Fitting an antibody to a charged, loop-rich site on a DUF4177 protein

A surface that mixes opposite charges, exposed backbone and a few nonpolar side chains poses an awkward chemical problem: a binder must cover the greasy parts without leaving buried polar groups unpaired. The site considered here, on a DUF4177 domain-containing protein from Cystobacterineae, was such a surface, built from loops and neighbouring stretches of helix and strand. The binder was an antibody Fv.

Target sequence: MAPRRFEYRLVQSQEGRVTFVNGHWAGRVPIEEASRSTKPFESCLSVVDWLQTEGQQGWELVSATVEAAGGQNLTRLYLKRELG

Starting heavy and light chains: VH: QITLKESGPTLVKPTQTLTLTCTFSGFSRSTKRVIDSWIRQPPGKALEWLASINFFDIKHYNPSLKSRLTVTKDTSKNQVVLTMTNMDPVDTATYYCARLTDSNELYWGQGTLVTVSS VL: DIQMTQSPSSLSTSVGDRVTITCRASQDISNDLAWYQQKPGKAPKLLIYDATTLFSGVASRFSGSGSGTDFTFTISSLQPEDVATYFCQQLYSFPLTFGQGTKLEIK

Folding the sequences together gives this model.
């Protein structure tokens, strides 16, 4: 029996919104525009919406960690998807 | 309802550094994702935005004045502080602080006139 | 930078008349626009935020409409106490920018 193979993705969320996926900005407007916005995370999907969208593509949430940094909570999501 | 009050010198000499403090008081229904700003208005002229600082301590400055401006906050005192270096008579204006709430309501202080004169 | 172009620059009209002032943004700012009234020697007073939402305690004769780039401020029936300068402000992105203002007078 061949071993099951997986690919992994690290996701960062801030204020309940997905901001980075594998270090790449995930907002619908460019990061330079978001950095000048009065609502910098508004173009980012909510974590729930993002997970539902990516779940349709085979991604499964494995673990989440929360870290307090600089007066805000940073959440990291670790996902996997089976190759095949 | 929140109240904003600007404090600091009303007269400065050319080349001096201006320091203005905005003190917030009163009850607000939403204070988490506020953006605090400094805005000035020279006599008889349009309003000019100077600087902003948000809940995450991210700062933005008017590009034409950036080298002269510093905005900081002291959450323990409910204060936001503007420092503007190398004052010139053209900087004579009424200086306002303002708070943008996360419900998009904007509250203004009453303003303080700062005169720059020899 | 987002420029706010306001027109007219001044307006003289009669008590009871309908007043219309426009602002155009140089790019899409969604509904992140505020309208202010300012009387001489006073701080700006917020009238409308989110382009169309009347601020608490503001008289119902004031209204705003529009989204994106084209915005309109209306006084349905001008009152004597409405003599002031009116201006818009975009709150979409930094630098925050203001319209140049419309001076409203009564004939």

All structures and changes in binding were computed, and none was measured. Residues are numbered sequentially along each chain, without an antibody numbering scheme.

In the starting model, heavy R33 formed a salt bridge with target E15, and light D32 formed another with target K39. The backbone of light CDR3 hydrogen-bonded to target R36 and T38. Each mutant was made from, and compared with, the current lead, which at first was this starting design.

1. The first replacement was L to H at position 96 in light CDR3, where leucine grazed target T38. Predicted affinity was lower, and leucine stayed. The mutant could not be placed reliably on the target, so its contacts were unknown. A polar ring may have fitted poorly at a position that typically lies near the junction of the two chains.

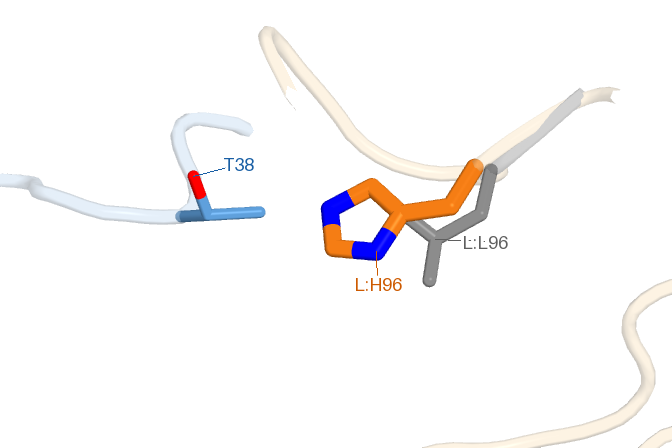
Light L to H at position 96 near target T38, overlaid on the earlier pose, with the old side chain gray, the new one orange and the target residue blue. Only one of the repeated predictions is pictured each time, with dashes for its possible hydrogen bonds; only those that persist from model to model count as bonds in the text.

2. Heavy CDR2 received F to G at position 55 and F to S at position 56. Heavy F55 had only brushed target G71, while heavy F56 lay against target E15 and Q72. The modelled interaction got stronger, and this mutant became the current lead. Glycine still brushed G71, and serine rested against Q72. Removing bulk may have eased crowding in the loop, but neither replacement could be credited alone.

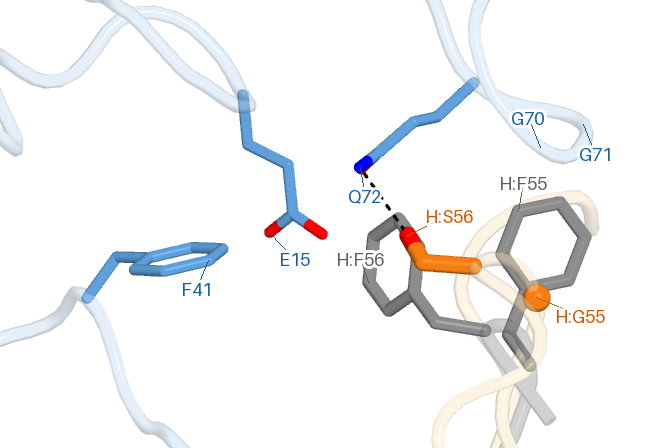
Heavy F to G at position 55 and F to S at position 56, with target E15, G71 and Q72.

3. In light CDR3, S to F at position 93 replaced a serine that touched target R36. Predicted affinity rose, and the replacement was carried forward. The ring lay across target E33, R36 and S37, and elsewhere heavy S56 gained a hydrogen bond to target E15. Glutamate and arginine carry their charges on hydrocarbon stems, and the broad ring probably benefited from covering them.

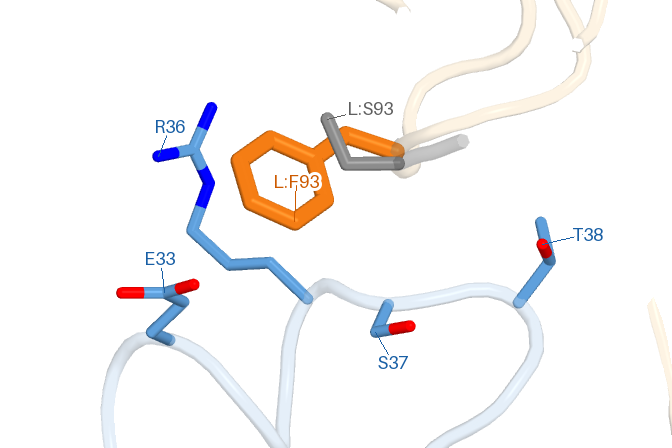
Light S to F at position 93, with target E33, R36, S37 and T38.

4. The heavy chain took S to K at position 56, where serine was hydrogen-bonded to target E15. The modelled interaction became far weaker, so serine remained. No dependable pose emerged. Although lysine could in principle pair with glutamate, its long, charged side chain may have been hard to accommodate near target F41 and Q72.

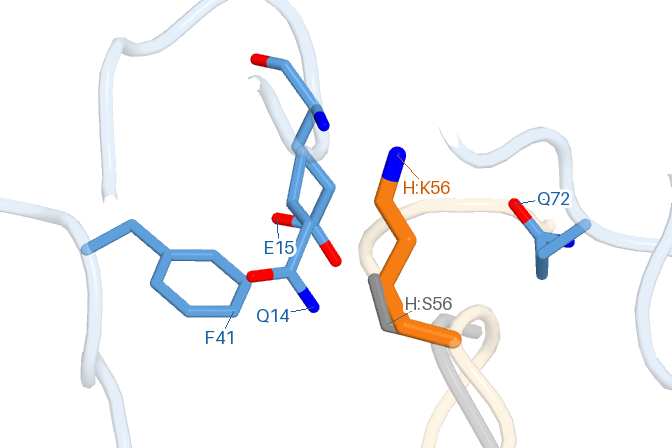
Heavy S to K at position 56, overlaid on the earlier pose, with target Q14, E15, F41 and Q72.

5. With F to D at position 93, the light chain exchanged the ring covering target E33, R36 and S37 for a short acid. Predicted affinity fell sharply, and phenylalanine was retained. The bound arrangement was uncertain. Aspartate presumably lost the broad nonpolar contact and may also have been repelled by target E33, despite the nearby arginine.

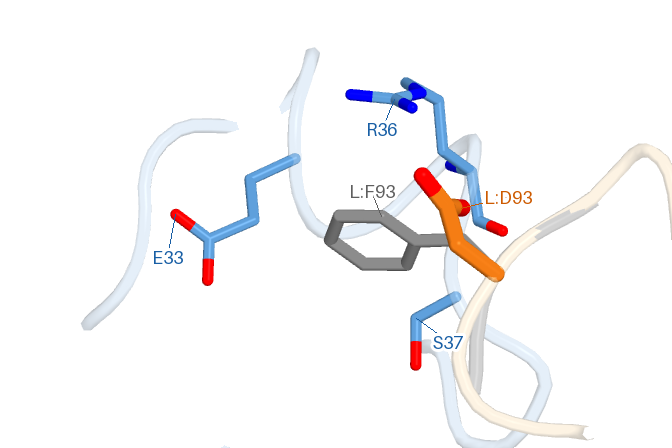
Light F to D at position 93, overlaid on the earlier pose, with target E33, R36 and S37.

6. This mutant combined heavy S to F at position 56 with light Y to D at position 92. The serine had hydrogen-bonded to target E15, and the tyrosine's backbone to that of target T38. The result was a weaker modelled interaction, and the current lead stood. Heavy F56 lay against target E15 and Q72, while light D92 kept the backbone bond and added another from its backbone to T38. These contacts did not explain the loss, which could have come from either replacement.

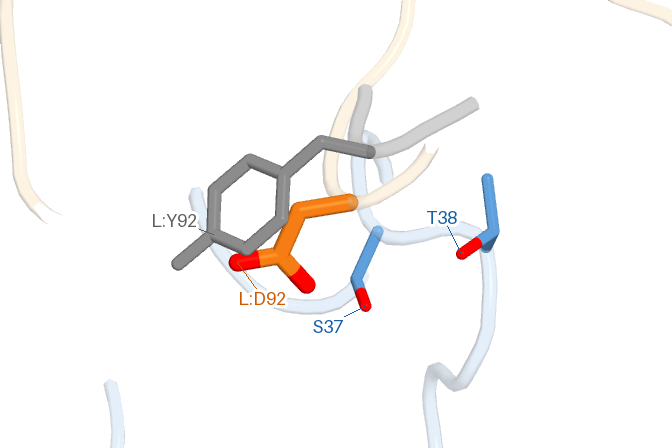
Light Y to D at position 92, with target S37 and T38.

7. Two heavy residues without a consistent target contact were changed together: N to M at position 54 in CDR2 and L to M at position 100 in CDR3. Predicted affinity was higher, and both methionines entered the current lead. Heavy M54 settled against target T38 and P40, heavy M100 just reached T38, and heavy S56 lost its hydrogen bond to target E15. Flexible, nonpolar methionine suits a threonine methyl group and a proline ring, which plausibly helped, though the replacements were not tested separately.

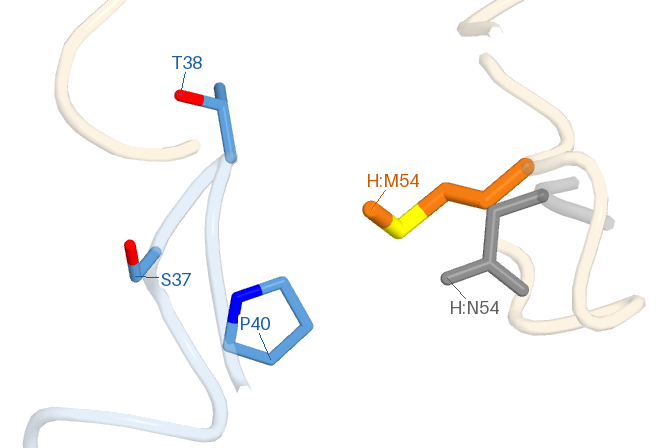
Heavy N to M at position 54, with target S37, T38 and P40.

8. In heavy CDR1, R to Q at position 33 neutralized a side chain that leaned on target E15. Predicted affinity hardly moved, and arginine was kept. Glutamine made only a glancing contact with E15. Target K39, meanwhile, lost its salt bridge to light D32 and gained a hydrogen bond with heavy N104. These shifts may have offset one another, or the arginine may have contributed little.

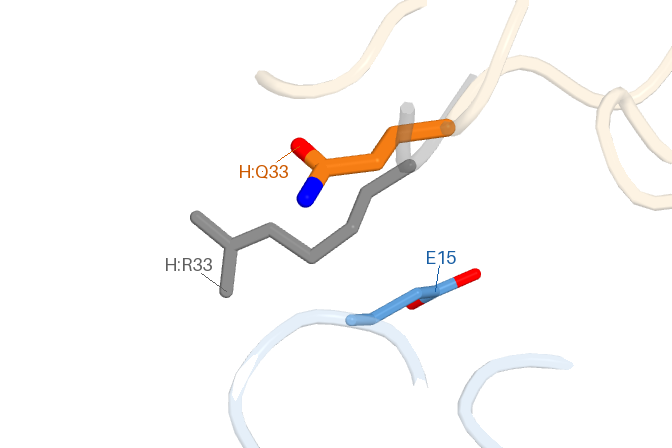
Heavy R to Q at position 33, with target E15.

9. Light CDR1 received D to I at position 32, where aspartate formed the salt bridge with target K39. A much weaker modelled interaction followed, and the replacement was dropped. There was no trustworthy pose to inspect. Isoleucine offers neither a charge nor a side-chain hydrogen bond, so it probably put a nonpolar surface beside the lysine's charged tip.

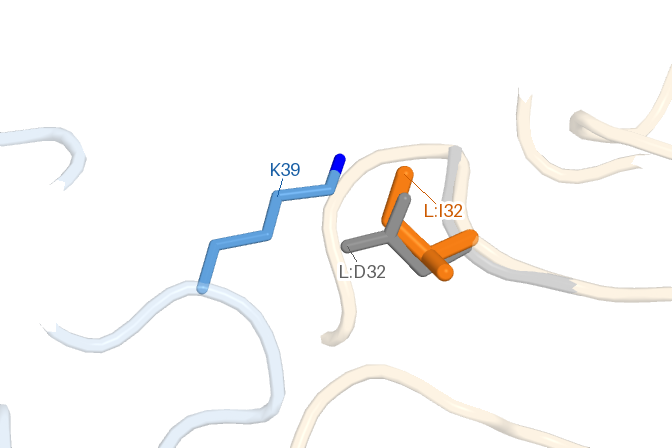
Light D to I at position 32, overlaid on the earlier pose, with target K39.

10. Heavy D to E at position 57 lengthened a CDR2 acid that skimmed target G70 and Q72. The modelled interaction was about as strong as before, leaving the current lead in place. Glutamate rested on target G71, and heavy R33 gained a hydrogen bond to the backbone of target E15. Any benefit may have been spent on ordering a more flexible side chain.

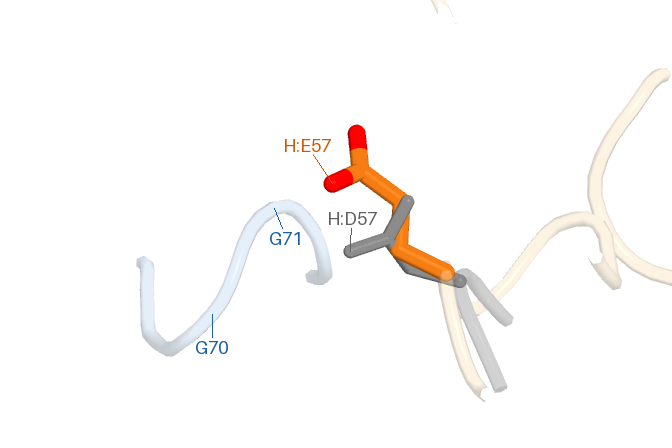
Heavy D to E at position 57, with target G70 and G71.

11. Next came heavy S to N at position 56, where serine by now made only slight contact with target E15 and Q72. Predicted affinity was essentially unchanged, and serine stayed. Asparagine hydrogen-bonded to E15 and lay against Q72. An exposed hydrogen bond largely replaces one to water, which could explain the lack of a net gain.

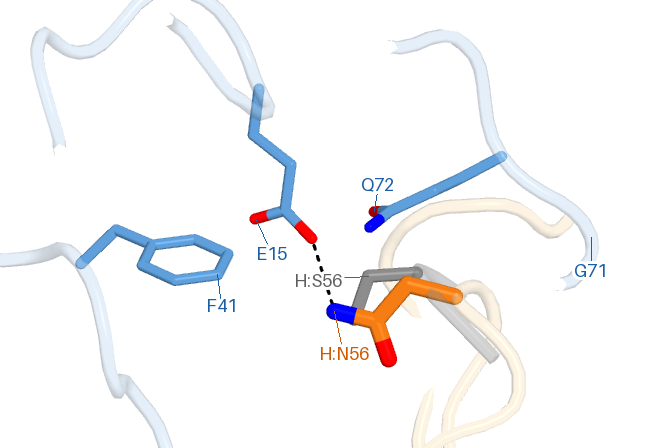
Heavy S to N at position 56, with target E15, F41, G71 and Q72.

12. Heavy D to P at position 57 put a rigid residue in place of the aspartate that skimmed target G70 and Q72. This made little difference to predicted affinity and was not adopted. Proline had no lasting contact with the target. Together with mutant 10, this suggested that the position contributed little to the interface.

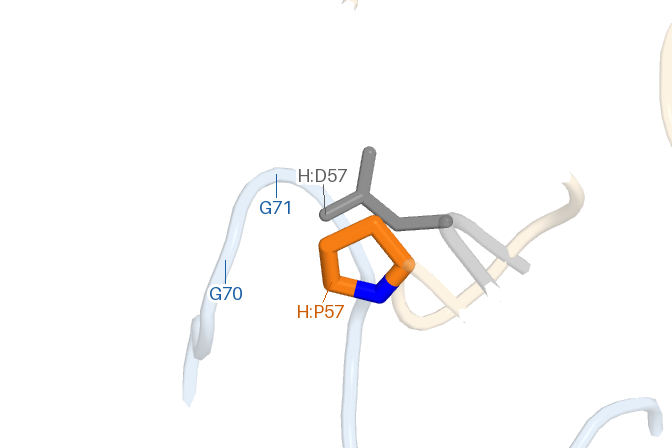
Heavy D to P at position 57, with target G70 and G71.

13. In heavy CDR1, I to Q at position 35 altered a residue that sat against target T38. The modelled interaction weakened, and isoleucine was retained. Glutamine still met T38, so the difference probably lay in the chemistry of the contact. An amide is costly to remove from water, and this one gained no hydrogen bond to the target in return.

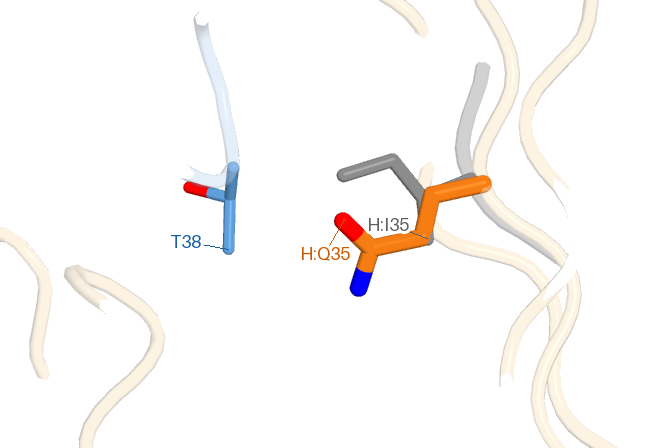
Heavy I to Q at position 35, with target T38.

14. Heavy S to T at position 56 was paired with light F to P at position 94. The serine lightly touched target E15 and Q72, whereas the phenylalanine covered target S37 and T38 and shared a backbone hydrogen bond with target R36. Predicted affinity was far lower, and neither replacement was kept. The complex could not be modelled with confidence. Proline lacks both an aromatic ring and a backbone NH, making it a plausible cause, but threonine could not be excluded.

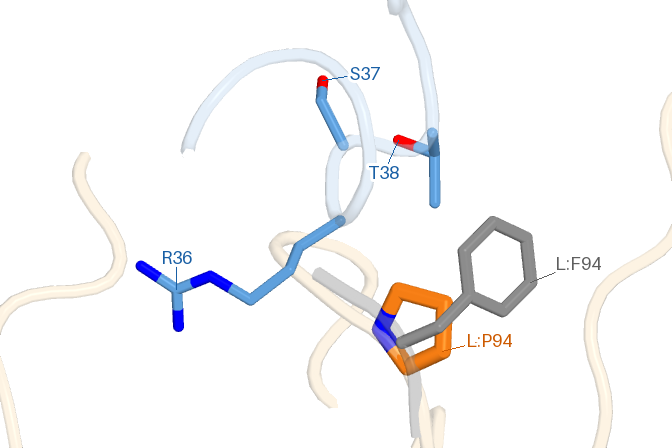
Light F to P at position 94, overlaid on the earlier pose, with target R36, S37 and T38.

15. Heavy S to F at position 56 was then made alone, again replacing the serine that lightly touched target E15 and Q72. The modelled interaction strengthened, and the mutant became the current lead. The ring nestled among target Q14, F41, A69, Q72, N73 and L74, probably burying nonpolar surface. Phenylalanine here had lain against only E15 and Q72 at the start and in mutant 6. Its setting, which now combined heavy M54, G55 and M100 with light Y92, may have allowed a different fit.

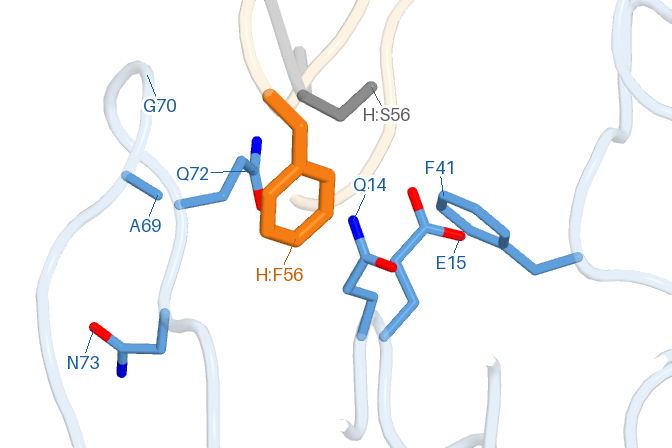
Heavy S to F at position 56, with the earlier binder overlaid on the new pose, among target Q14, F41, A69, Q72 and N73.

16. This mutant carried heavy F to Y at position 56 and light F to A at position 94. The heavy ring had occupied the patch around target F41 and L74, while the light residue covered target S37 and T38 and bonded to the backbone of R36. Predicted affinity dropped steeply, so both phenylalanines stayed. Tyrosine contacted only target A69 and Q72, and alanine kept backbone bonding to R36 but lost the ring's contacts. Heavy M54 left target P40, while heavy R33 reached P40, formed a salt bridge with target E15 and hydrogen-bonded to the T38 backbone. Lost packing at either replaced position, or both, probably outweighed these additions.

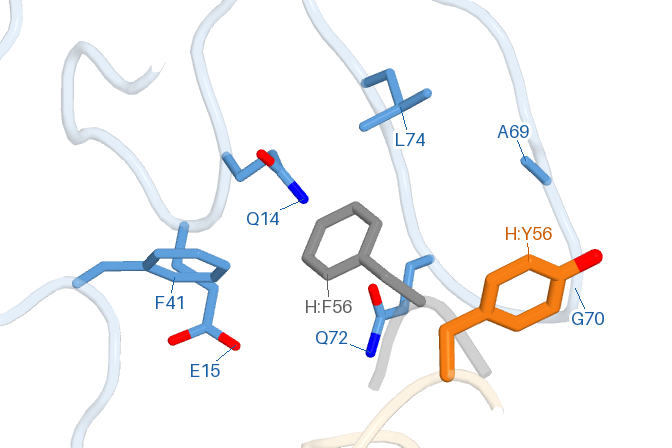
Heavy F to Y at position 56, with target Q14, F41, A69, Q72 and L74.

17. Heavy F to L at position 56 substituted a smaller, branched side chain for the ring in the patch around target F41, A69 and L74. The modelled interaction got weaker, and phenylalanine remained. Leucine held no persistent target contact, although heavy R33 gained a salt bridge with target E15. Nonpolar character alone seemed insufficient without the ring's reach and flat shape.

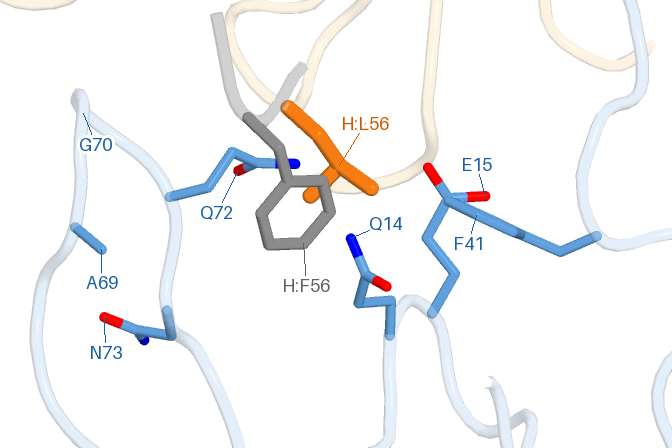
Heavy F to L at position 56, with target Q14, E15, F41, A69 and Q72.

18. Light L to V at position 96 shortened the residue that grazed target T38. Predicted affinity stayed about level, and the current lead kept leucine. Valine made a similarly faint contact. Set beside the histidine of mutant 1, this suggested that aliphatic character mattered more here than exact length.

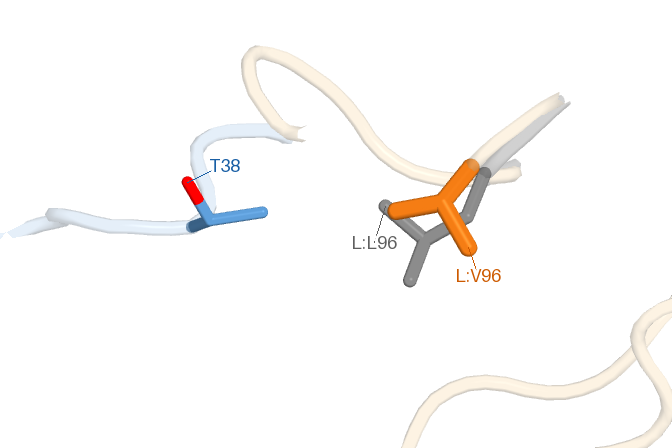
Light L to V at position 96, with target T38.

The best design overall was mutant 15, with a confidently modelled interface and far higher predicted affinity than the start. It carried heavy N to M at position 54, F to G at position 55 and L to M at position 100, plus light S to F at position 93. Heavy position 56 had returned to its original phenylalanine.

Final heavy and light chains: VH: QITLKESGPTLVKPTQTLTLTCTFSGFSRSTKRVIDSWIRQPPGKALEWLASIMGFDIKHYNPSLKSRLTVTKDTSKNQVVLTMTNMDPVDTATYYCARMTDSNELYWGQGTLVTVSS VL: DIQMTQSPSSLSTSVGDRVTITCRASQDISNDLAWYQQKPGKAPKLLIYDATTLFSGVASRFSGSGSGTDFTFTISSLQPEDVATYFCQQLYFFPLTFGQGTKLEIK

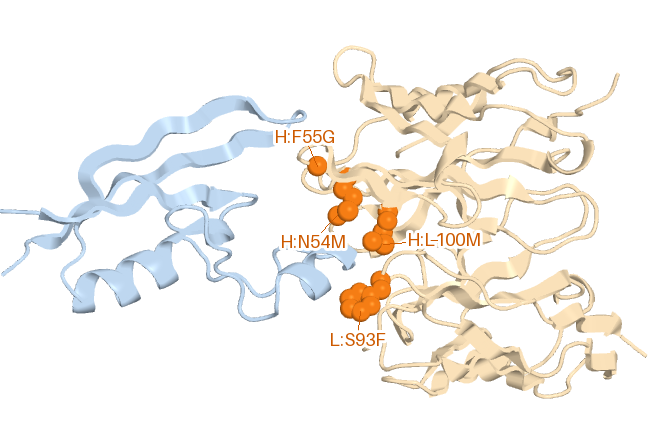
The whole final complex, with the target pale blue, the binder pale orange and the side chains that differ from the start as orange spheres.

The predictions favored a binder that held two neighbouring regions of this target. Along the stretch from target E33 to P40, they favored backbone hydrogen bonds from light L91, Y92 and F94, with aromatic rings at light 93 and, less certainly, 94. Nonpolar side chains suited heavy 35 against target T38 and probably heavy 54 against target P40. An acid at light 32 paired with target K39, and heavy H60, never varied, hydrogen-bonded to the backbone of target S35. At the patch around target F41, A69 and L74, the preference was for phenylalanine at heavy 56, in a loop that also held M54 and G55.

The predictions disfavored lysine or leucine at heavy 56, glutamine at heavy 35, isoleucine at light 32, aspartate at light 93 and histidine at light 96. Removing the ring at light 92 or 94 also accompanied lower predicted affinity, though each was tried only alongside another replacement. Heavy 33 and 57 tolerated the replacements tried, and extra polar contacts around target E15 brought no consistent gain in predicted affinity.